# Reading a nanobody interface on an Enterococcus phage connector protein

The starting design is a nanobody (VHH) modelled against a phage gp6-like head-tail connector protein from Enterococcus. Its CDR2 loop rests on the target's helices, while CDR3 reaches the tail at the target's C-terminus and a nearby loop.

Target sequence: MNKEQANELATKELANFKKRMKIFGKSEDENLENILSASFMRINQLVGPYDANNDLNFIELVFERSRYAYNDSIEYFEGNFQSFILDYSLQNMIMDGD

Starting nanobody: QVQLQESGGGLVQPGGSLRLSCAASGSTSGIHLMGWYRQPPGKQREWVATILYIGLAAYADSVKGRFAISRDNAKNTVYLQMNDLKPEDTAVYYCNAQAGYSSSWGQGTQVTVSS

In silico complex, binder last:
Amino acid sequence: MNKEQANELATKELANFKKRMKIFGKSEDENLENILSASFMRINQLVGPYDANNDLNFIELVFERSRYAYNDSIEYFEGNFQSFILDYSLQNMIMDGD
Amino acid sequence: QVQLQESGGGLVQPGGSLRLSCAASGSTSGIHLMGWYRQPPGKQREWVATILYIGLAAYADSVKGRFAISRDNAKNTVYLQMNDLKPEDTAVYYCNAQAGYSSSWGQGTQVTVSS
């Protein structure tokens, strides 16, 4: 996932993230989009590609990472979510190469 | 496109050790996990171990405590340290890497555990 793709997804999900965080108004929108974009790119690196059709777990990881970043706690996210990251990655392993 | 090259297989006595290596080349920046699979004689290929880019690892129950997977991100190389080998570990061992929606397989390396 490149930066332009992540920015598009961040813009798409901004309203949902704000609703989850109970953030009202538009004054933080640029900061929140930057946080979401970084989260989309990092989660893609951790667990593989985002599938917009069927990937609530991917979006959950993106929103939780973004919540940690927003609360100045990003250094704890991956440690606290290790089991989720590993289990999700194992469920989506592709076996079809042979 | 990702190319994988395995090495380190061979013949070893029960209780012995081997270390397999798998070097990835080509379009490696998208790889989010790598792993090892094995195909015992006359059986289907089975999962052995997986390691994520960030170093989290998981193992099949049959190898837990005896095998250790590790990675060197600078070399795009994954290792499988196999200790306390048993005859039932005899198989062709395959490296796998997943990038995006695709997976790539190595050619396989033979491991034979025999007296």

Residues are numbered sequentially along each chain, not by an antibody scheme. All structures and outcomes here come from computer prediction, and none has been measured experimentally.

In CDR2, the binder's T50, L52, L56 and A58 cover a largely hydrophobic stretch of the target running from Q82 to M93, while Y53 and I54 meet target Q45 and L46. In CDR1, H32 lies against target V47 and G48, and L33 against target M93. In CDR3, Q98 and S103 contact target I94, and Y101 rests on target P49. Each variant is compared with the working design, the best one so far.

## L33M/N96W

Q: What happens when CDR1 takes a methionine and CDR3 a tryptophan?

A: The variant ranks better and becomes the working design. M33 keeps the leucine's contact with target M93 and also reaches target S89. Where N96 only grazed target I94, W96 hydrogen-bonds to its backbone and packs against target M93. The binder's S103 also bonds to that backbone, and W105 meets target M95. Fuller burial of the target's methionines probably helps, though neither mutation can be credited alone.

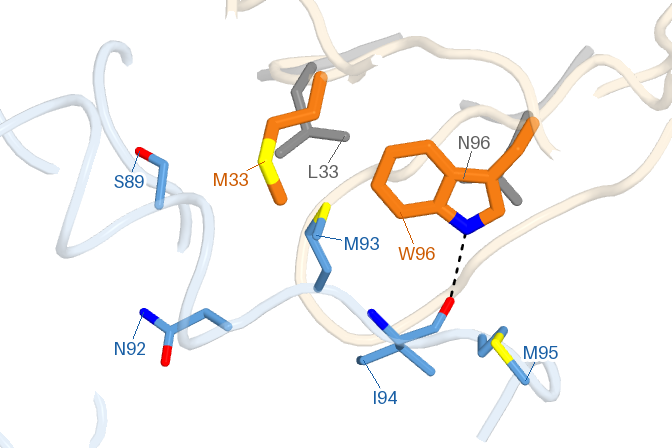
L33M and N96W near target S89, M93 and I94, with old side chains gray, new ones orange and target residues blue. Only one of the repeated predictions is pictured each time, with dashes for its possible hydrogen bonds; some don't hold up in repeat predictions, and the text doesn't count them.

## T50Y/S103N

Q: How do larger side chains fare at CDR2 position 50 and CDR3 position 103?

A: This pair ranks far worse. The model finds no reliable placement for the nanobody, so the new contacts are unknown. T50 sat against target L90 and M93, and S103 bonded to the backbone of target I94 and G97. Either site may lack room for its replacement.

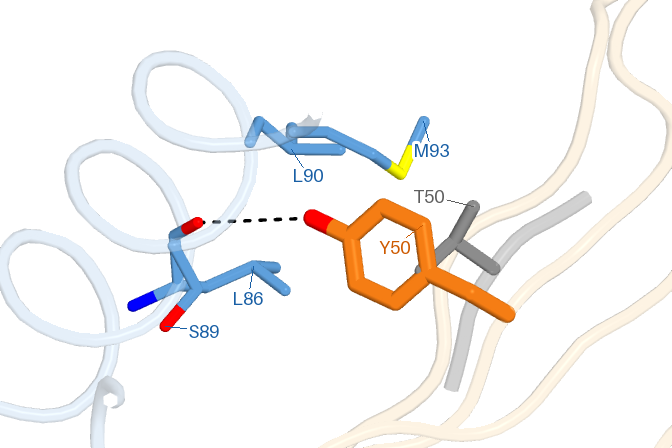
T50Y beside target L86, S89, L90 and M93.

## L56E/G100S

Q: What follows from a charge in CDR2 and a serine in place of a CDR3 glycine?

A: The result ranks worse. E56 retains the leucine's contacts with target Q82 and L86 but loses target I85, which the binder's I54 now touches. S100 packs on target P49, which glycine only brushed. A carboxylate may suit this greasy surface poorly, or the loop may miss glycine's flexibility.

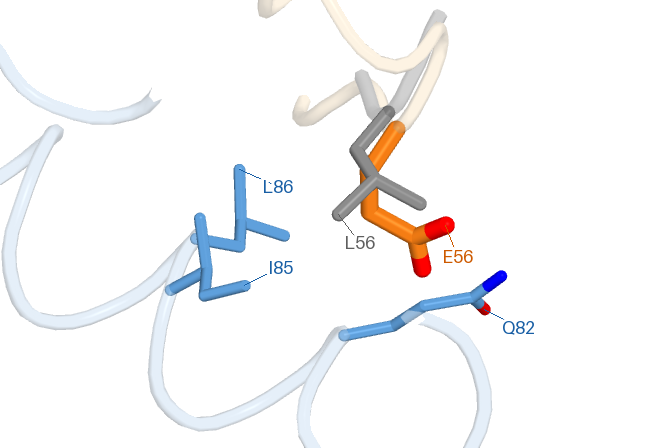
L56E with target Q82, I85 and L86.

## S102R

Q: Does an arginine in CDR3 change the ranking?

A: It ranks about the same and is not kept. S102 had only slight contact with target I94, whereas R102 forms a salt bridge with D98, the target's last residue. An exposed charge pair at a chain end may offer little over contact with water.

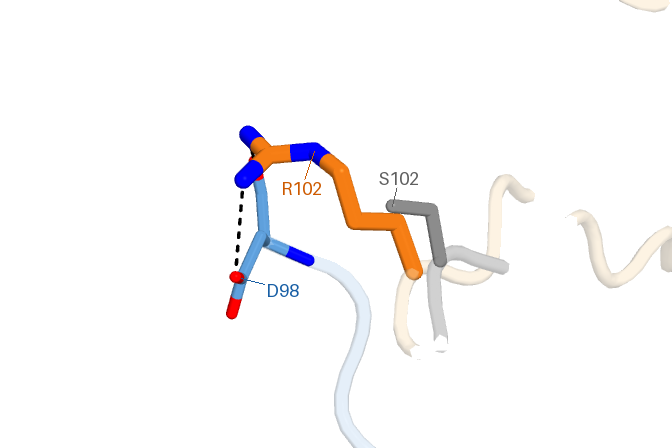
S102R and target D98.

## S103T

Q: What does one added methyl group do at CDR3 position 103?

A: The variant ranks better, and T103 enters the working design. Serine bonded to the backbone of target I94 and G97 and packed on I94. Threonine gives up the I94 bond, keeps the G97 bond and packs against both residues. A closer fit along the tail plausibly outweighs the lost bond.

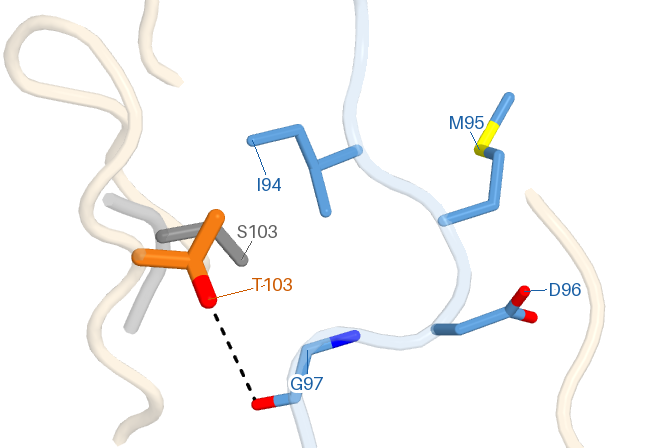
S103T alongside target I94, M95, D96 and G97.

## A57R/S102R

Q: What comes of arginines in both CDR2 and CDR3?

A: The ranking is essentially unchanged, and neither is kept. R57 skims target L86, just as alanine did. R102 leans on target D98, where serine now had no lasting contact, but it forms no salt bridge this time.

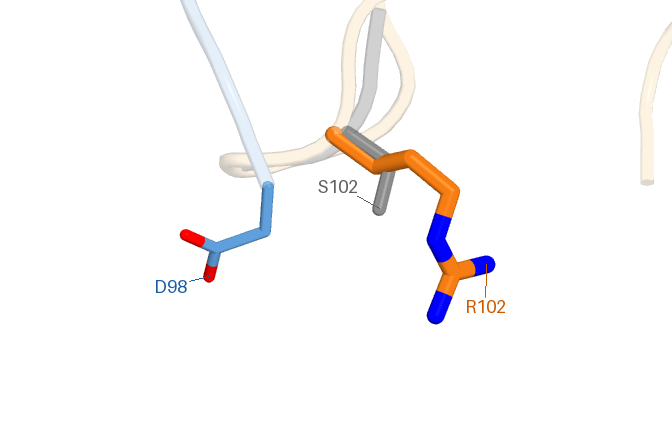
S102R next to target D98.

## L56T/Y101W

Q: How does a smaller CDR2 residue combine with a larger CDR3 ring?

A: Together they rank far worse. T56 keeps the contacts with target Q82 and L86 and adds a hydrogen bond to Q82. W101 extends beyond target P49 to D51 and I94. These added contacts do not explain the drop, and either mutation could be responsible.

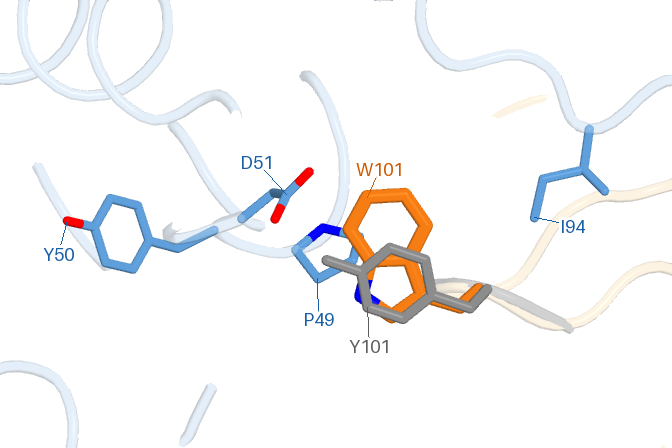
Y101W among target P49, Y50, D51 and I94.

## Y53T/Y101G

Q: What is the effect of replacing a tyrosine in both CDR2 and CDR3?

A: The variant ranks worse. Y53 was only lightly touching target Q45, and T53 has no stable contact. G101 scarcely reaches target P49, where the ring had rested. The binder's T103 also loses its packing on target I94 and its bond to target G97, suggesting a looser CDR3.

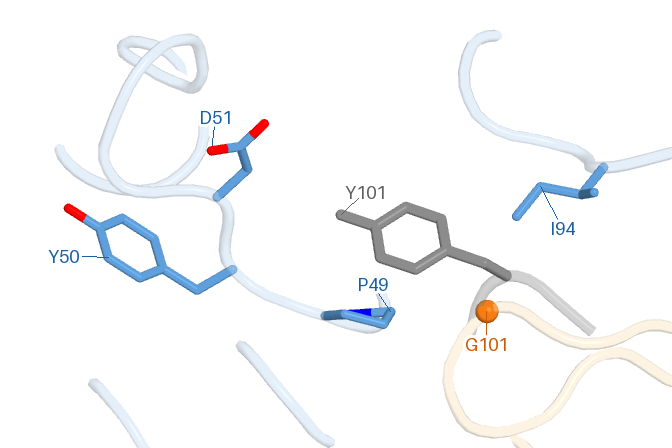
Y101G near target P49, Y50, D51 and I94.

## I54N/T103S

Q: What if CDR2 position 54 turns polar while position 103 returns to serine?

A: This variant ranks better and is the new working design. N54 packs on target L46, as isoleucine did, and adds a hydrogen bond to target E78. The binder's Y53 gains a bond to target Q45, and L56 shifts from target L86 to I85. S103 bonds to the backbone of target I94 rather than G97.

With serine restored, only I54N separates this variant from the earlier L33M/N96W design, so that gain belongs to asparagine. Its amide seems suited to a spot where a hydrophobic side chain neighbors an acidic one.

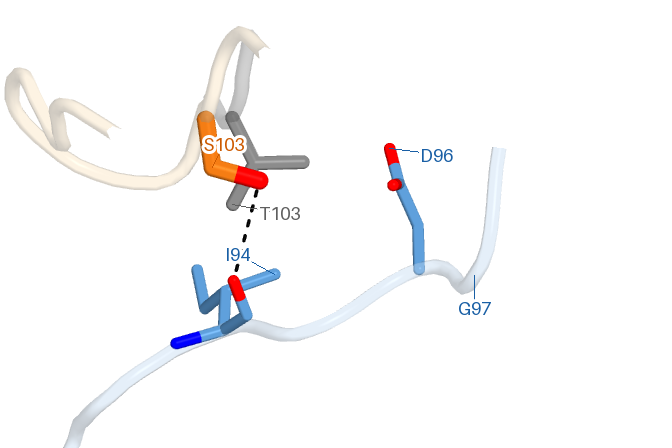
T103S with target I94, D96 and G97.

## G100H/Y101P

Q: How does CDR3 respond to a neighboring histidine and proline?

A: The pair ranks worse. H100 packs on target P49, which glycine hardly reached, but P101 abandons the tyrosine's contact there and only grazes target I94. The binder's W105 loses target M95. Replacing glycine and introducing proline both restrict the backbone, which may reshape the loop.

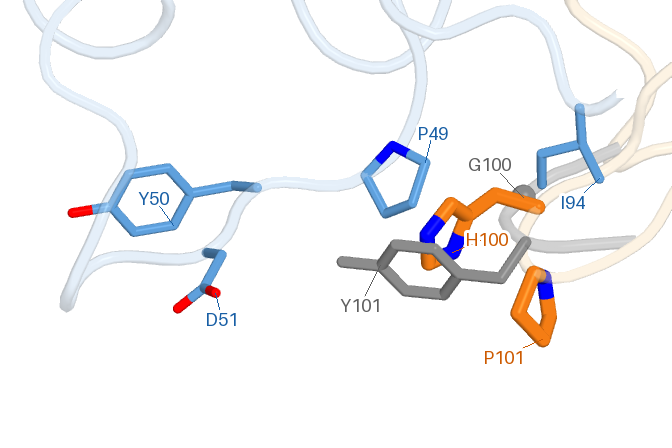
Y101P and G100H near target P49, Y50, D51 and I94.

## Y53R/A57T

Q: Where do an arginine and a threonine in CDR2 leave the design?

A: It ranks worse. R53 still packs on target Q45, but its hydrogen bond now goes to that residue's backbone. T57, like alanine, hardly meets target L86. The binder's W47 gains target M93 and L56 regains target L86, so the contacts give no clear cause.

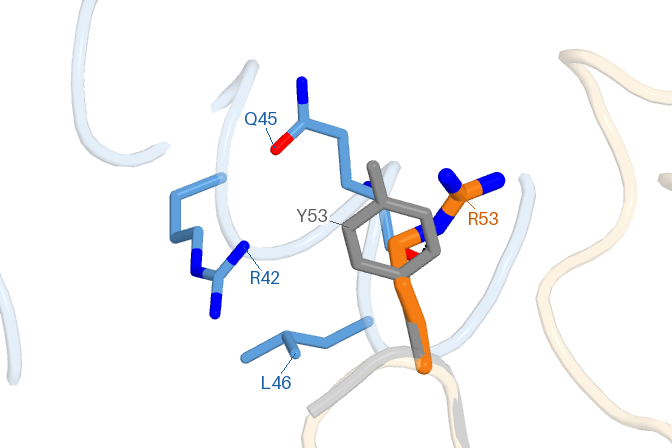
Y53R beside target R42, Q45 and L46.

## N54Y/Y101N

Q: What happens when an asparagine in CDR2 and a tyrosine in CDR3 trade places?

A: The swap ranks far worse. Y54 packs on target Q45 and L46 but lacks the bond to target E78, and N101 leaves target P49. The binder's Y53 loses target Q45 and L52 loses target I85, although H32 gains a bond to the backbone of target V47. The new ring may crowd its CDR2 neighbors, but the two mutations cannot be separated.

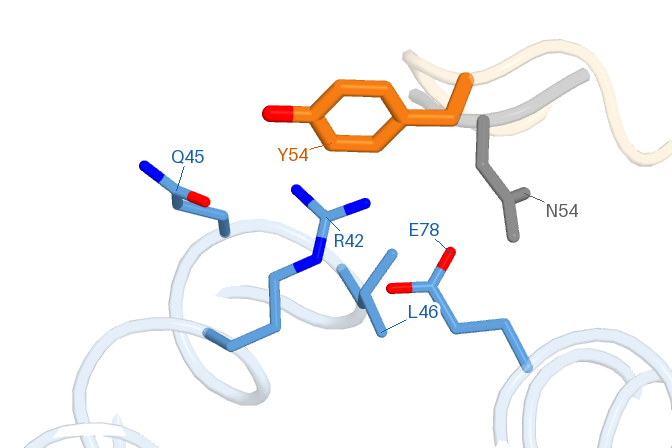
N54Y with target R42, Q45, L46 and E78.

## L52F/Y101L

Q: What results from adding a ring to CDR2 and removing one from CDR3?

A: The variant ranks far worse, with no dependable binding position predicted. L52 had nestled against target I85, L86 and S89, and Y101 against target P49. Phenylalanine may be too bulky for that helix face, though the CDR3 mutation could also contribute.

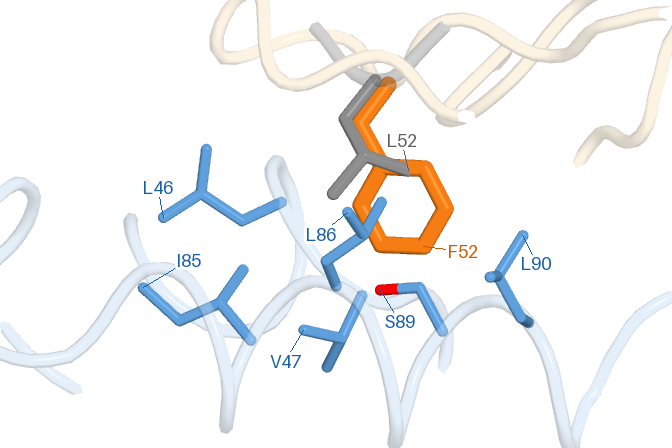
L52F, with the variant laid onto the earlier design's pose, near target L46, I85, L86 and S89.

## Y101H/S103V

Q: How do histidine and valine fare in CDR3?

A: They rank about level with the working design, which is retained. H101 leaves target P49 for target D98, with packing and a bond between backbones. V103 loses serine's hydrogen bond but packs along target I94, M95 and G97. The binder's framework residues Y37 and R45 pick up target M93 and M95, respectively. More contact with the tail may offset what is lost.

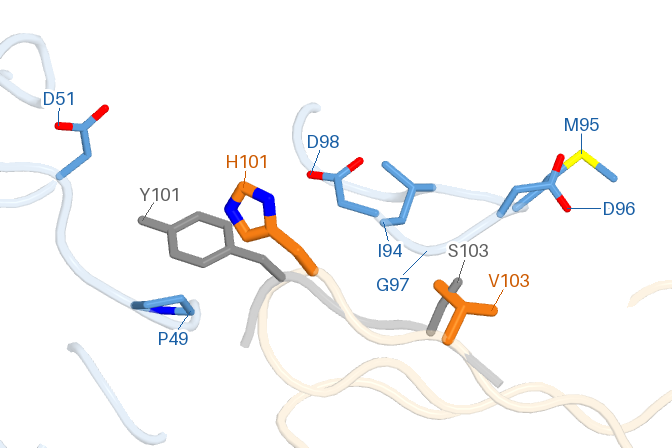
S103V and Y101H among target P49, I94, M95, G97 and D98.

## N54S/Y101P

Q: What does serine in CDR2 do alongside proline in CDR3?

A: The combination ranks far worse. S54 appears too short to pack on target L46 or bond to target E78 as asparagine did. P101 leaves target P49 and only brushes target I94 and D98. Both sites lose contact, and either could drive the decline.

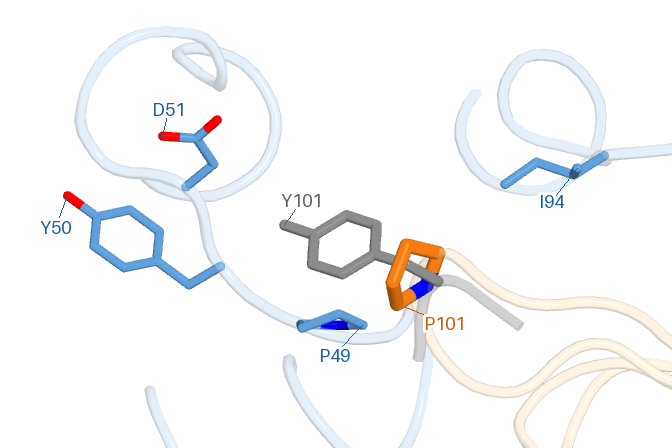
Y101P beside target P49, Y50, D51 and I94.

## N54L

Q: How does leucine compare with the similarly sized asparagine in CDR2?

A: It ranks far worse. L54 packs on target L46 and E78 but cannot hydrogen-bond to the carboxylate. The binder's L56 loses target I85, while Y101 gains a bond to the backbone of target Y50. Covering an acid without giving it a partner is probably costly, which also fits asparagine outranking isoleucine.

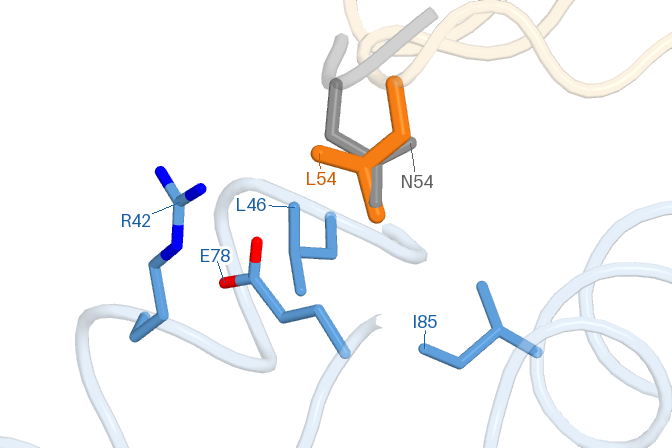
N54L with target R42, L46, E78 and I85.

## L52F/Y53K

Q: What follows when adjacent CDR2 residues become phenylalanine and lysine?

A: The variant ranks far worse, and its placement is again too uncertain to read. The mutations replace L52 on target I85, L86 and S89, and Y53 on target Q45. Both variants carrying F52 behave this way, which suggests crowding, although it is never tried alone.

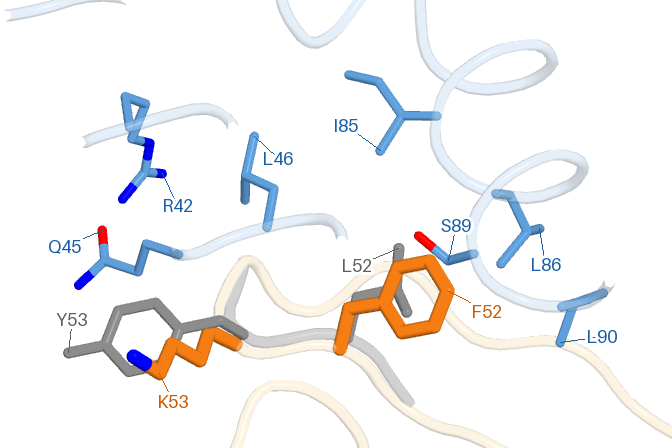
L52F and Y53K, with the variant laid onto the earlier design's pose, near target Q45, I85, L86 and S89.

## L56W

Q: What does tryptophan do at CDR2 position 56?

A: It ranks far worse. W56 keeps the leucine's contacts with target Q82 and I85 and extends to target E78, but the binder's L52 loses target I85. The large ring may disturb its neighbor's fit on the helix.

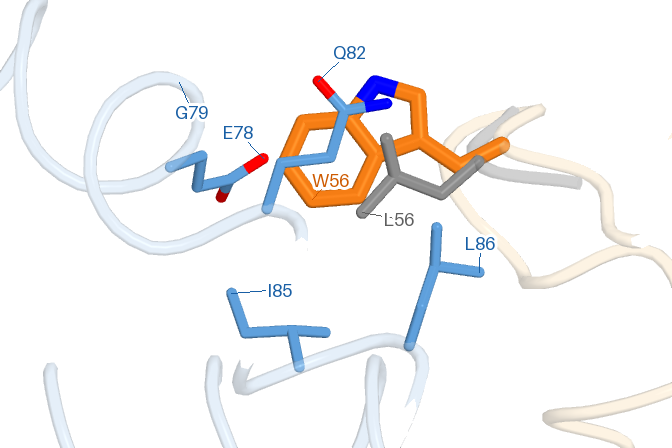
L56W against target E78, Q82, I85 and L86.

## What this target wants from a binder

The best design carries L33M, I54N and N96W. It ranks far better than the start, and its interface is predicted with confidence.

Final nanobody: QVQLQESGGGLVQPGGSLRLSCAASGSTSGIHMMGWYRQPPGKQREWVATILYNGLAAYADSVKGRFAISRDNAKNTVYLQMNDLKPEDTAVYYCWAQAGYSSSWGQGTQVTVSS

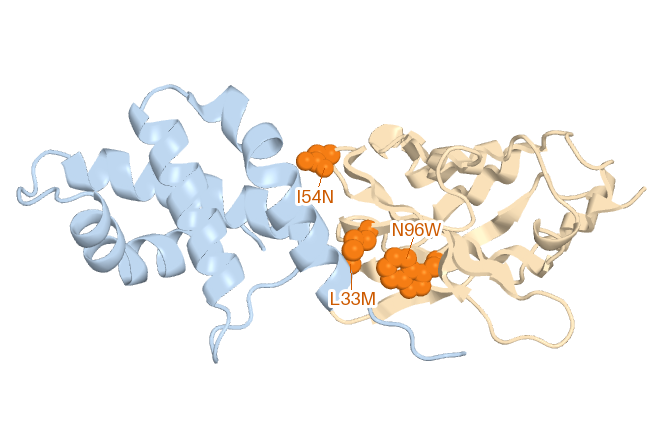
The final complex, with the target pale blue, the binder pale orange and side chains that differ from the start as orange spheres.

On the target's helix face around I85, L86 and L90, the predictions favor modest side chains: the binder's T50, L52, L56 and A58. Beside it, they favor asparagine at binder position 54, packing on target L46 while bonding to target E78, and tyrosine at 53 against target Q45.

Around target M93, I94 and M95, they favor large hydrophobic residues and hydrogen bonds to the target's backbone, supplied by the binder's M33, W96, Q98 and W105, with Y37 alongside. Small residues suit binder position 103, where threonine outranks serine in the only direct comparison. Tyrosine at 101 is the preferred partner for target P49, though histidine paired with V103 ranks similarly.

The predictions argue against aromatic bulk at binder positions 50, 52 and 56, hydrophobic residues at 54, and proline at 101, although several of these are seen only in paired mutations. Reaching for target D98 with arginine brings no predicted benefit.